User: The target is the secretory immunoglobulin A-binding protein EsiB from an unclassified Arsenophonus, possibly a single domain of it: MSAAYKQETDAQNNLAVLYATGKGIKKNIFRAIMWFATAAKLNNTVAKENLTRLQTSLVVKPTDLKLSKKYD

The starting nanobody is: QVQLVESGGGVVQPGRSLRLSCAASGSVFLLDTMGWYRQAPGKQRELVASIRIRSGSTNYADSVKGRFTISRDNSKNTMYLQMNSLKPEDTAVYYCYAKTIFRGGPPGSRRNEYWGQGTQVTVSS

Modelled complex:
Amino acid sequence: MSAAYKQETDAQNNLAVLYATGKGIKKNIFRAIMWFATAAKLNNTVAKENLTRLQTSLVVKPTDLKLSKKYD
Amino acid sequence: QVQLVESGGGVVQPGRSLRLSCAASGSVFLLDTMGWYRQAPGKQRELVASIRIRSGSTNYADSVKGRFTISRDNSKNTMYLQMNSLKPEDTAVYYCYAKTIFRGGPPGSRRNEYWGQGTQVTVSS
């Protein structure tokens, strides 16, 4: 569970960000969730947190100030 | 997918005010932070001010504290920079930027960032 394993799951996290943002590839939120979840299952903490952030942002709109303070 | 469009730059005399605007469009639900950088000729681009979209928390460069105010209209997805008591050293191209909710990525990567085209602010007699 070494640096090589973290490199693989960091790449999965990076791919998920590309799918979520559509930078350089066609945006696909489903694939973004899939790759974040794959990396999170392999103990990538950044991917786990990014998955939570994405799921929260899909529910909480920027205009809901009371709820958004909870996630700062 | 996120586009940032700046406006409000111009030429003004020292001591006067300007208000910059940055309109965000597209997948704005992905954004966590918006802000302004500036770059004067021959200098490195520097942070001026930033605002956390959901909390409204702000951060300012020491050189602009008390003179500049960053704010955001959540209903319009538009960020503003009110620039008061302008000085010649404030002369620069001002860039709107936005940062996503995501973390991680290779060092130096700009995958989590969006940038506007820049607007010129010139403070001159």

All structures and effects here come from computational prediction, with no binding measurements behind them.

The first trial is Ser57Tyr/Ile101Gln. The binder's Ser57, in CDR2, has no steady target contact, while Ile101 in CDR3 rests against target Arg53. Would this variant be predicted to hold the target more firmly?

Expert: No, less firmly, and the model cannot place it with confidence. Polar glutamine may suit the hydrocarbon stem of target Arg53 less well than isoleucine, but the two changes are not separated. Both are dropped.

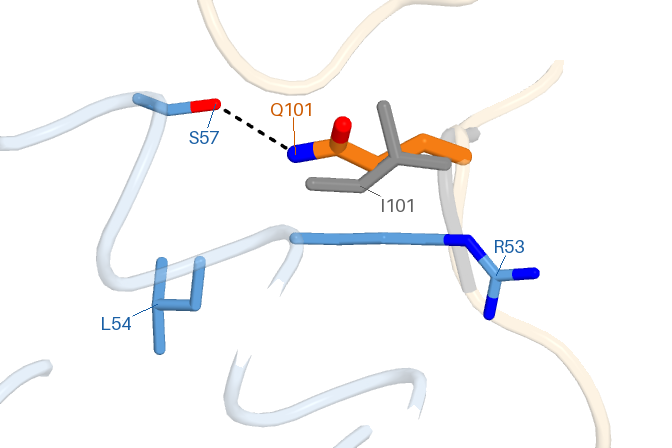
Ile101Gln near target Arg53, Leu54 and Ser57, with the old side chain gray, the new one orange and target residues blue. In every panel, a dashed line is a polar contact in that particular model; the text goes by what most predictions agree on, which may be fewer bonds.

User: Next is Arg52Pro/Ser55Trp/Phe102Tyr/Tyr114Arg. In CDR2, Arg52 has no steady contact and Ser55 makes a backbone hydrogen bond with target Asp72. In CDR3, Phe102 nestles among target Val17, Ala20, Thr21, Phe36, Asn50 and Leu54, and Tyr114 lies against target Lys23. What's the predicted effect on binding?

Expert: Strongly negative, with no reliable pose, so the parent sequence stays. Tyrosine may push a hydroxyl into a largely nonpolar pocket and proline may distort CDR2, but no single change can be blamed.

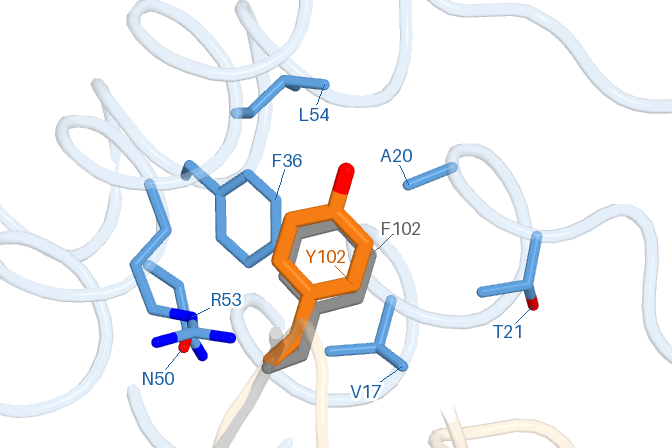
Phe102Tyr among target Val17, Ala20, Thr21, Phe36 and Leu54.

User: Phe102Leu alters only the residue in that pocket between the target's helices. Does it gain or lose predicted affinity?

Expert: It loses predicted affinity, and its placement becomes uncertain. Leucine is also hydrophobic, so the pocket probably needs the size and flat shape of the ring. Phe102 stays.

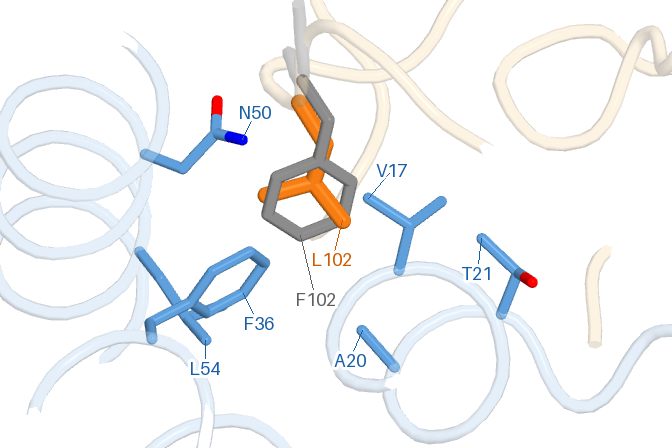
Phe102Leu among target Val17, Ala20, Thr21, Phe36, Asn50 and Leu54.

User: Asn112 in CDR3 only grazes target Val17. Is Asn112Ile expected to bind less or more avidly than the parent sequence?

Expert: About equally avidly in the model. Isoleucine settles against target Val17, Thr21 and Lys23, but binder Arg110 and Tyr114 let go of that lysine, and binder Arg111 leaves target Leu18. Gains and losses seem to cancel, and the change is not kept.

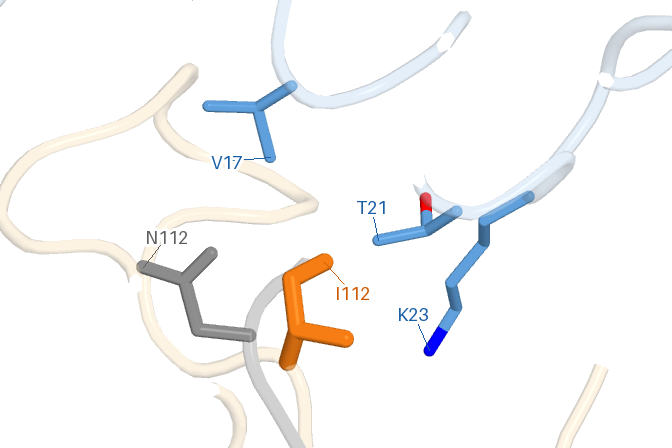
Asn112Ile beside target Val17, Thr21 and Lys23.

User: Phe29 in CDR1 leans on target Ser57 and Leu58, and Phe102 fills the pocket. In CDR3, Gly105 and Arg110 make backbone hydrogen bonds with target Asn14 and Lys23, respectively. If we swap in Phe29Ile/Phe102Ser/Gly105Tyr/Arg110Asp, does the modelled hold differ?

Expert: Yes, it weakens greatly, and no dependable pose emerges. Since even leucine falls short at 102, small, polar serine is a plausible cause, though the other changes may contribute. None is kept.

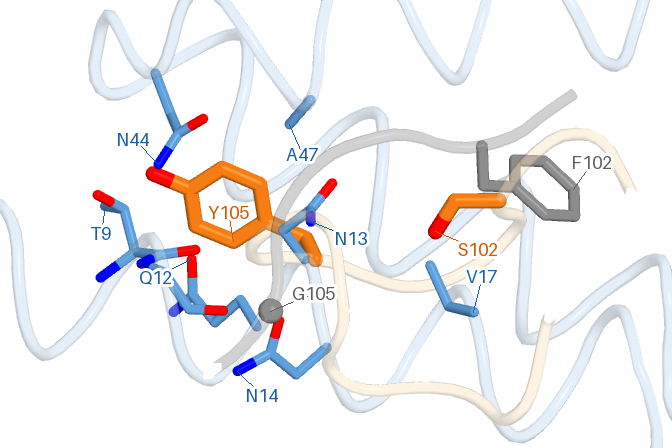
Gly105Tyr and Phe102Ser laid onto the earlier design's pose, near target Asp10, Asn13, Asn14 and Val17.

User: Ser109 in CDR3 has no steady partner on the target. How does Ser109Asp fare against the parent sequence?

Expert: It fares better in the prediction and becomes the parent sequence. Aspartate has no steady partner either, but binder Arg103 and Arg111 now lie against target Arg53 and Val17, respectively, while binder Gly105 loses its bond to target Asn14. The effect seems indirect, perhaps from a negative charge settling an arginine-rich loop.

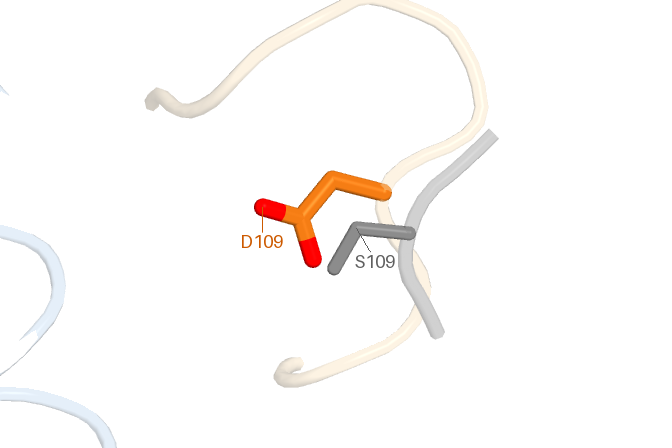
Ser109Asp, with no target residue close enough to be drawn.

User: Now take Phe29His/Arg54Asn/Thr100Val/Arg111Leu. Binder Phe29 contacts target Ser57 and Leu58, and Arg54 in CDR2 brushes target Ser57. In CDR3, Thr100 grazes target Thr21, and Arg111 lies across target Asn14, Val17 and Leu18. Would the predicted hold be firmer?

Expert: Yes, much firmer, and all four changes enter the parent sequence. The pose shifts, and His29 hydrogen-bonds to target Lys27. Leu111 rests on target Asn14 and Leu18 and makes a backbone bond with target Lys23. Asn54 has no steady contact, and Val100 remains marginal.

Binder Arg103 and Gly105 gain backbone bonds with target Asn13 and Asn14, though some contacts go, including binder Ser27's bond to target Lys27. Leucine may suit the nonpolar surface at target Leu18 better than arginine, but the credit belongs to the set.

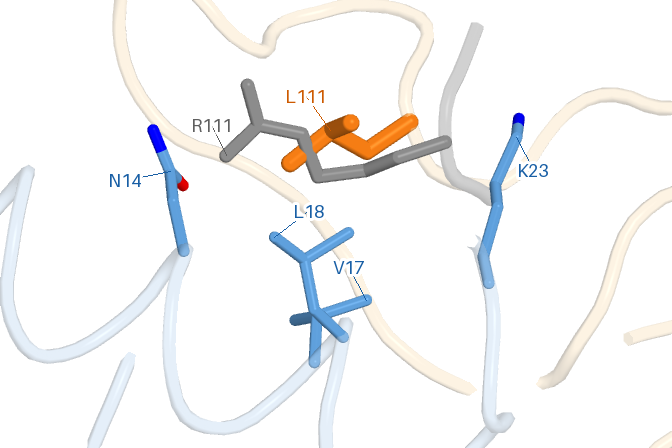
Arg111Leu beside target Asn14, Val17, Leu18 and Lys23.

User: In CDR3, Gly108 skims target Asn14 and Tyr114 rests on target Lys23. What's the computed effect of Gly108Ser/Tyr114His on binding?

Expert: Strongly negative, so both are dropped. The new residues touch the same partners, so the contacts don't explain it. The loop may need glycine's backbone freedom at 108, or histidine's smaller ring may cover the lysine less well.

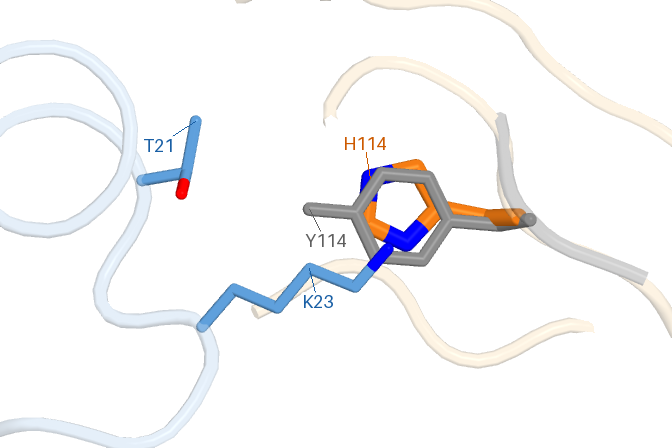
Tyr114His beside target Thr21 and Lys23.

User: Tyr114Trp enlarges the ring lying on target Lys23. Tell me whether it gains or loses affinity.

Expert: Neither; predicted affinity is about unchanged. Tryptophan keeps that contact and also reaches target Thr21, but the added surface apparently offers little by itself. The parent sequence stays.

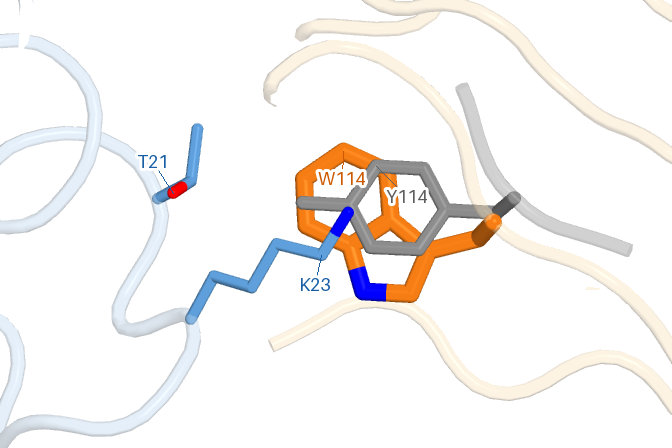
Tyr114Trp beside target Thr21 and Lys23.

User: Binder Ile101 rests on target Arg53, and binder Gly105 has its backbone bond with target Asn14. Is Ile101Val/Gly105Asn expected to bind less or more avidly?

Expert: Far less avidly in the model, and it is discarded. The pose shifts, and the shorter Val101 hardly reaches target Arg53. Asn105 keeps the backbone bond, adds hydrogen bonds to target Asp10 and Asn44, and touches target Val46. These additions may not repay lost packing or loop strain, since polar groups must shed water to pair up.

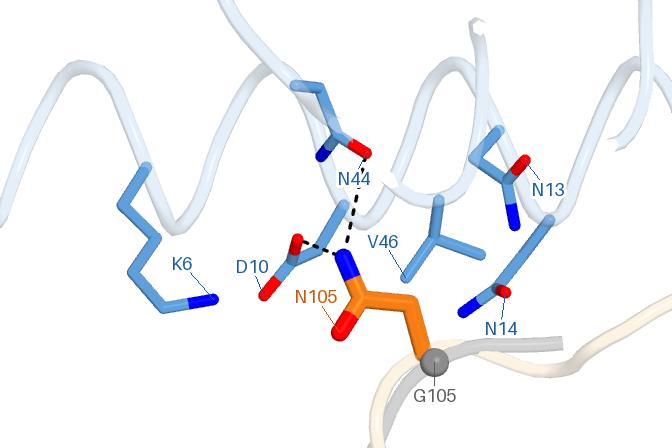
Gly105Asn near target Asp10, Asn14, Asn44 and Val46.

User: Consider Ser27Leu/Arg103Val/Gly104Leu/Leu111Trp. Ser27 in CDR1 hydrogen-bonds to the backbone of target Thr21. In CDR3, Arg103 makes backbone bonds with target Asn13 and Asn50, Gly104 brushes target Asn13 and Asn14, and Leu111 contacts target Asn14, Leu18 and Lys23. Does this variant hold on any differently?

Expert: Yes, it is predicted to lose hold and is not kept. Leu27 meets target Thr21 and Lys27, Val103 keeps the backbone bonds and touches target Val46, and Leu104 meets target Asn14 and Val17. However, Trp111 retains only target Leu18, and binder Leu30 leaves target Thr21. The added bulk may disturb the existing fit.

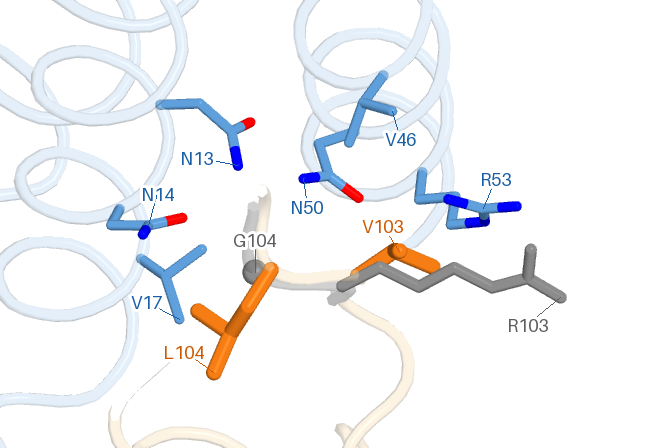
Arg103Val and Gly104Leu near target Asn13, Asn14, Val17, Val46 and Asn50.

User: Binder His29 hydrogen-bonds to target Lys27, and binder Arg103, besides making its backbone bonds, sits near the like charge of target Arg53. How does His29Tyr/Arg103Asp fare?

Expert: It fares far worse in the prediction, with no trustworthy pose, and is dropped. Aspartate might seem a natural partner for target Arg53, but any attraction may be outweighed by an altered loop or by losing the histidine.

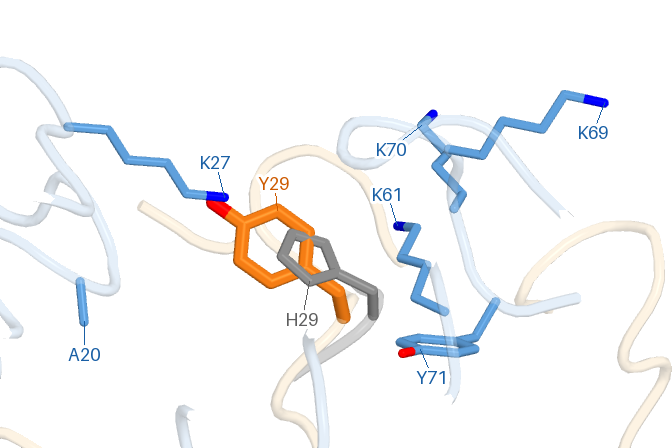
His29Tyr laid onto the earlier design's pose, near target Ala20, Lys27, Lys61 and Tyr71.

User: Binder Val100 grazes target Thr21, and binder Tyr114 lies on target Lys23. With Val100Asp/Tyr114Trp, would the predicted hold be firmer?

Expert: Yes, firmer, and both changes join the parent sequence. Trp114 covers target Thr21 and Lys23, while Asp100 only skims that threonine. Binder Ser27 regains its bond to target Lys27, and binder Ile101 adds a backbone bond with target Arg53. Tyr114Trp alone is neutral, which points to Asp100, by itself or with the tryptophan. Its charge may suit this lysine-rich region, though no salt bridge appears.

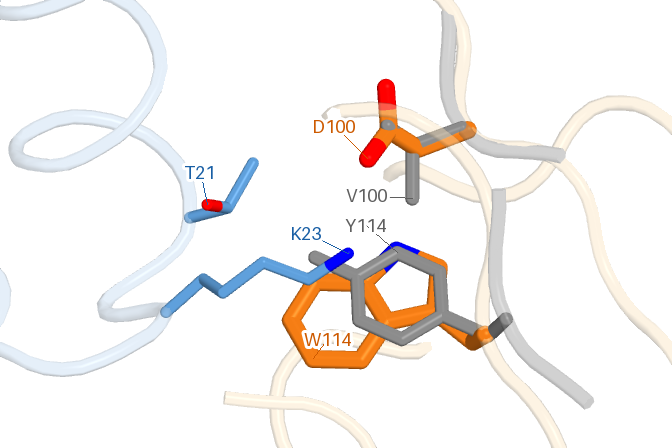
Tyr114Trp and Val100Asp beside target Thr21 and Lys23.

User: Binder Arg103 has backbone bonds with target Asn13 and Asn50. Binder Leu111 covers target Asn14 and Leu18 and bonds to target Lys23. What's the predicted effect of Arg103Gly/Leu111Pro on binding?

Expert: Strongly negative, so neither is kept. Gly103 retains only the bond with target Asn50, and Pro111 only that with target Lys23. Binder Pro106 takes over the leucine's packing and binder Arg110 bonds to target Lys23, but binder Ile101 loses its new backbone bond. Glycine loosens a backbone and proline restricts it, so either could reshape CDR3.

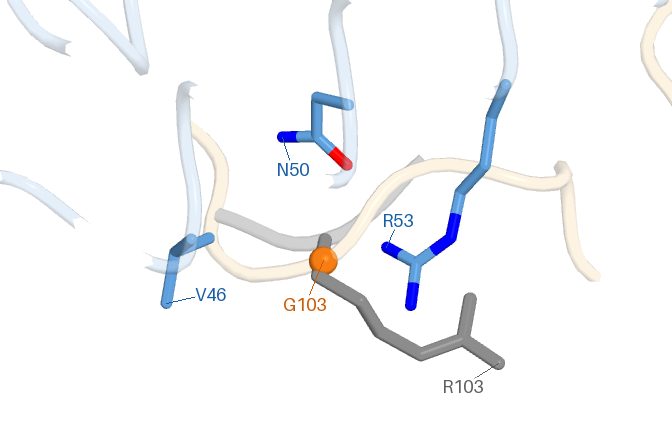
Arg103Gly near target Val46, Asn50 and Arg53.

User: Arg103Gly alone removes the positive side chain near target Arg53. Does it gain or lose predicted affinity?

Expert: It loses a great deal of predicted affinity, so Arg103 stays. The backbone bonds with target Asn13 and Asn50 survive, leaving the loss unexplained by contacts. Glycine may make the loop too flexible right beside binder Phe102.

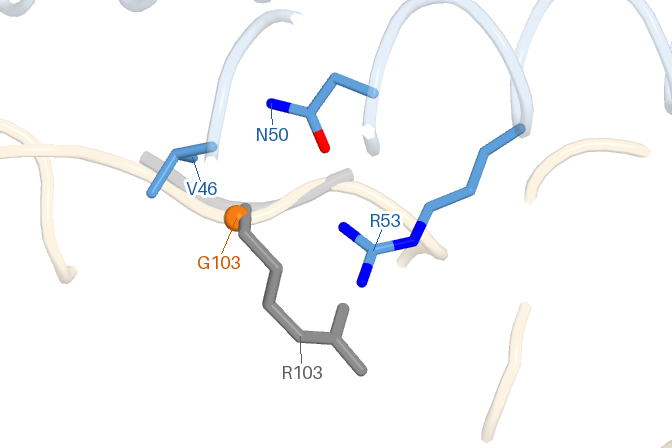
Arg103Gly as a single change, near target Val46, Asn50 and Arg53.

User: The binder's Ser27 hydrogen-bonds to the target's Lys27. Is Ser27Asp expected to bind less or more avidly?

Expert: About equally avidly in the model, so serine stays. Aspartate forms a salt bridge with that lysine, but binder Leu30 loses touch with target Thr21. That loss, or the cost of stripping water from the charges, may offset the bridge.

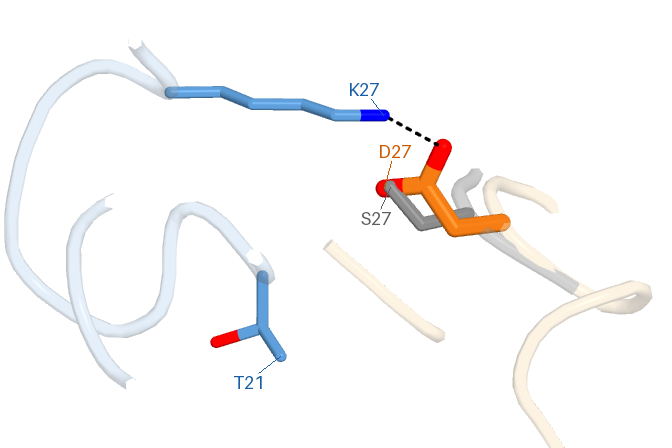
Ser27Asp beside target Thr21 and Lys27.

User: Which design is best overall, and what does this target want from a binder?

Expert: The best carries Phe29His/Arg54Asn/Thr100Asp/Ser109Asp/Arg111Leu/Tyr114Trp. It is predicted to bind far better than the start, with a confidently modelled interface: QVQLVESGGGVVQPGRSLRLSCAASGSVHLLDTMGWYRQAPGKQRELVASIRINSGSTNYADSVKGRFTISRDNSKNTMYLQMNSLKPEDTAVYYCYAKDIFRGGPPGDRLNEWWGQGTQVTVSS

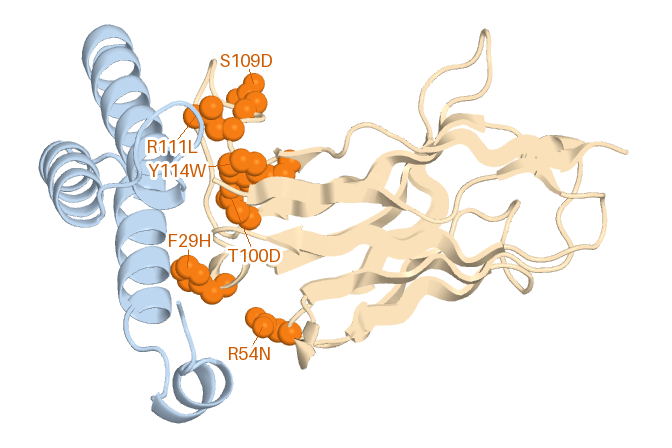
The whole final complex, with the target pale blue, the binder pale orange and side chains that differ from the start as orange spheres.

The predictions favor an interface carried by CDR3, with phenylalanine at 102 in the largely nonpolar pocket between the target's helices. Beside it, they favor isoleucine at 101 against target Arg53, and arginine over glycine at 103 despite the nearby like charge. Backbone hydrogen bonds tie binder Arg103 and Gly105 to target asparagines, and binder Leu111 and Glu113 to target Lys23.

Around this core, they favor a large aromatic ring at 114 over target Lys23 and, as part of a set of changes, leucine at 111 against target Leu18. In CDR1, serine or aspartate at 27 pairs with target Lys27, and Leu30 rests on target Thr21. Aspartate at binder position 109, and probably 100, helps with little or no direct contact.

They argue against replacing Phe102 or putting glycine at 103. Less certainly, because those changes come in groups, they also disfavor a shorter or polar residue at 101 and side chains in place of the CDR3 glycines, even where these add contacts.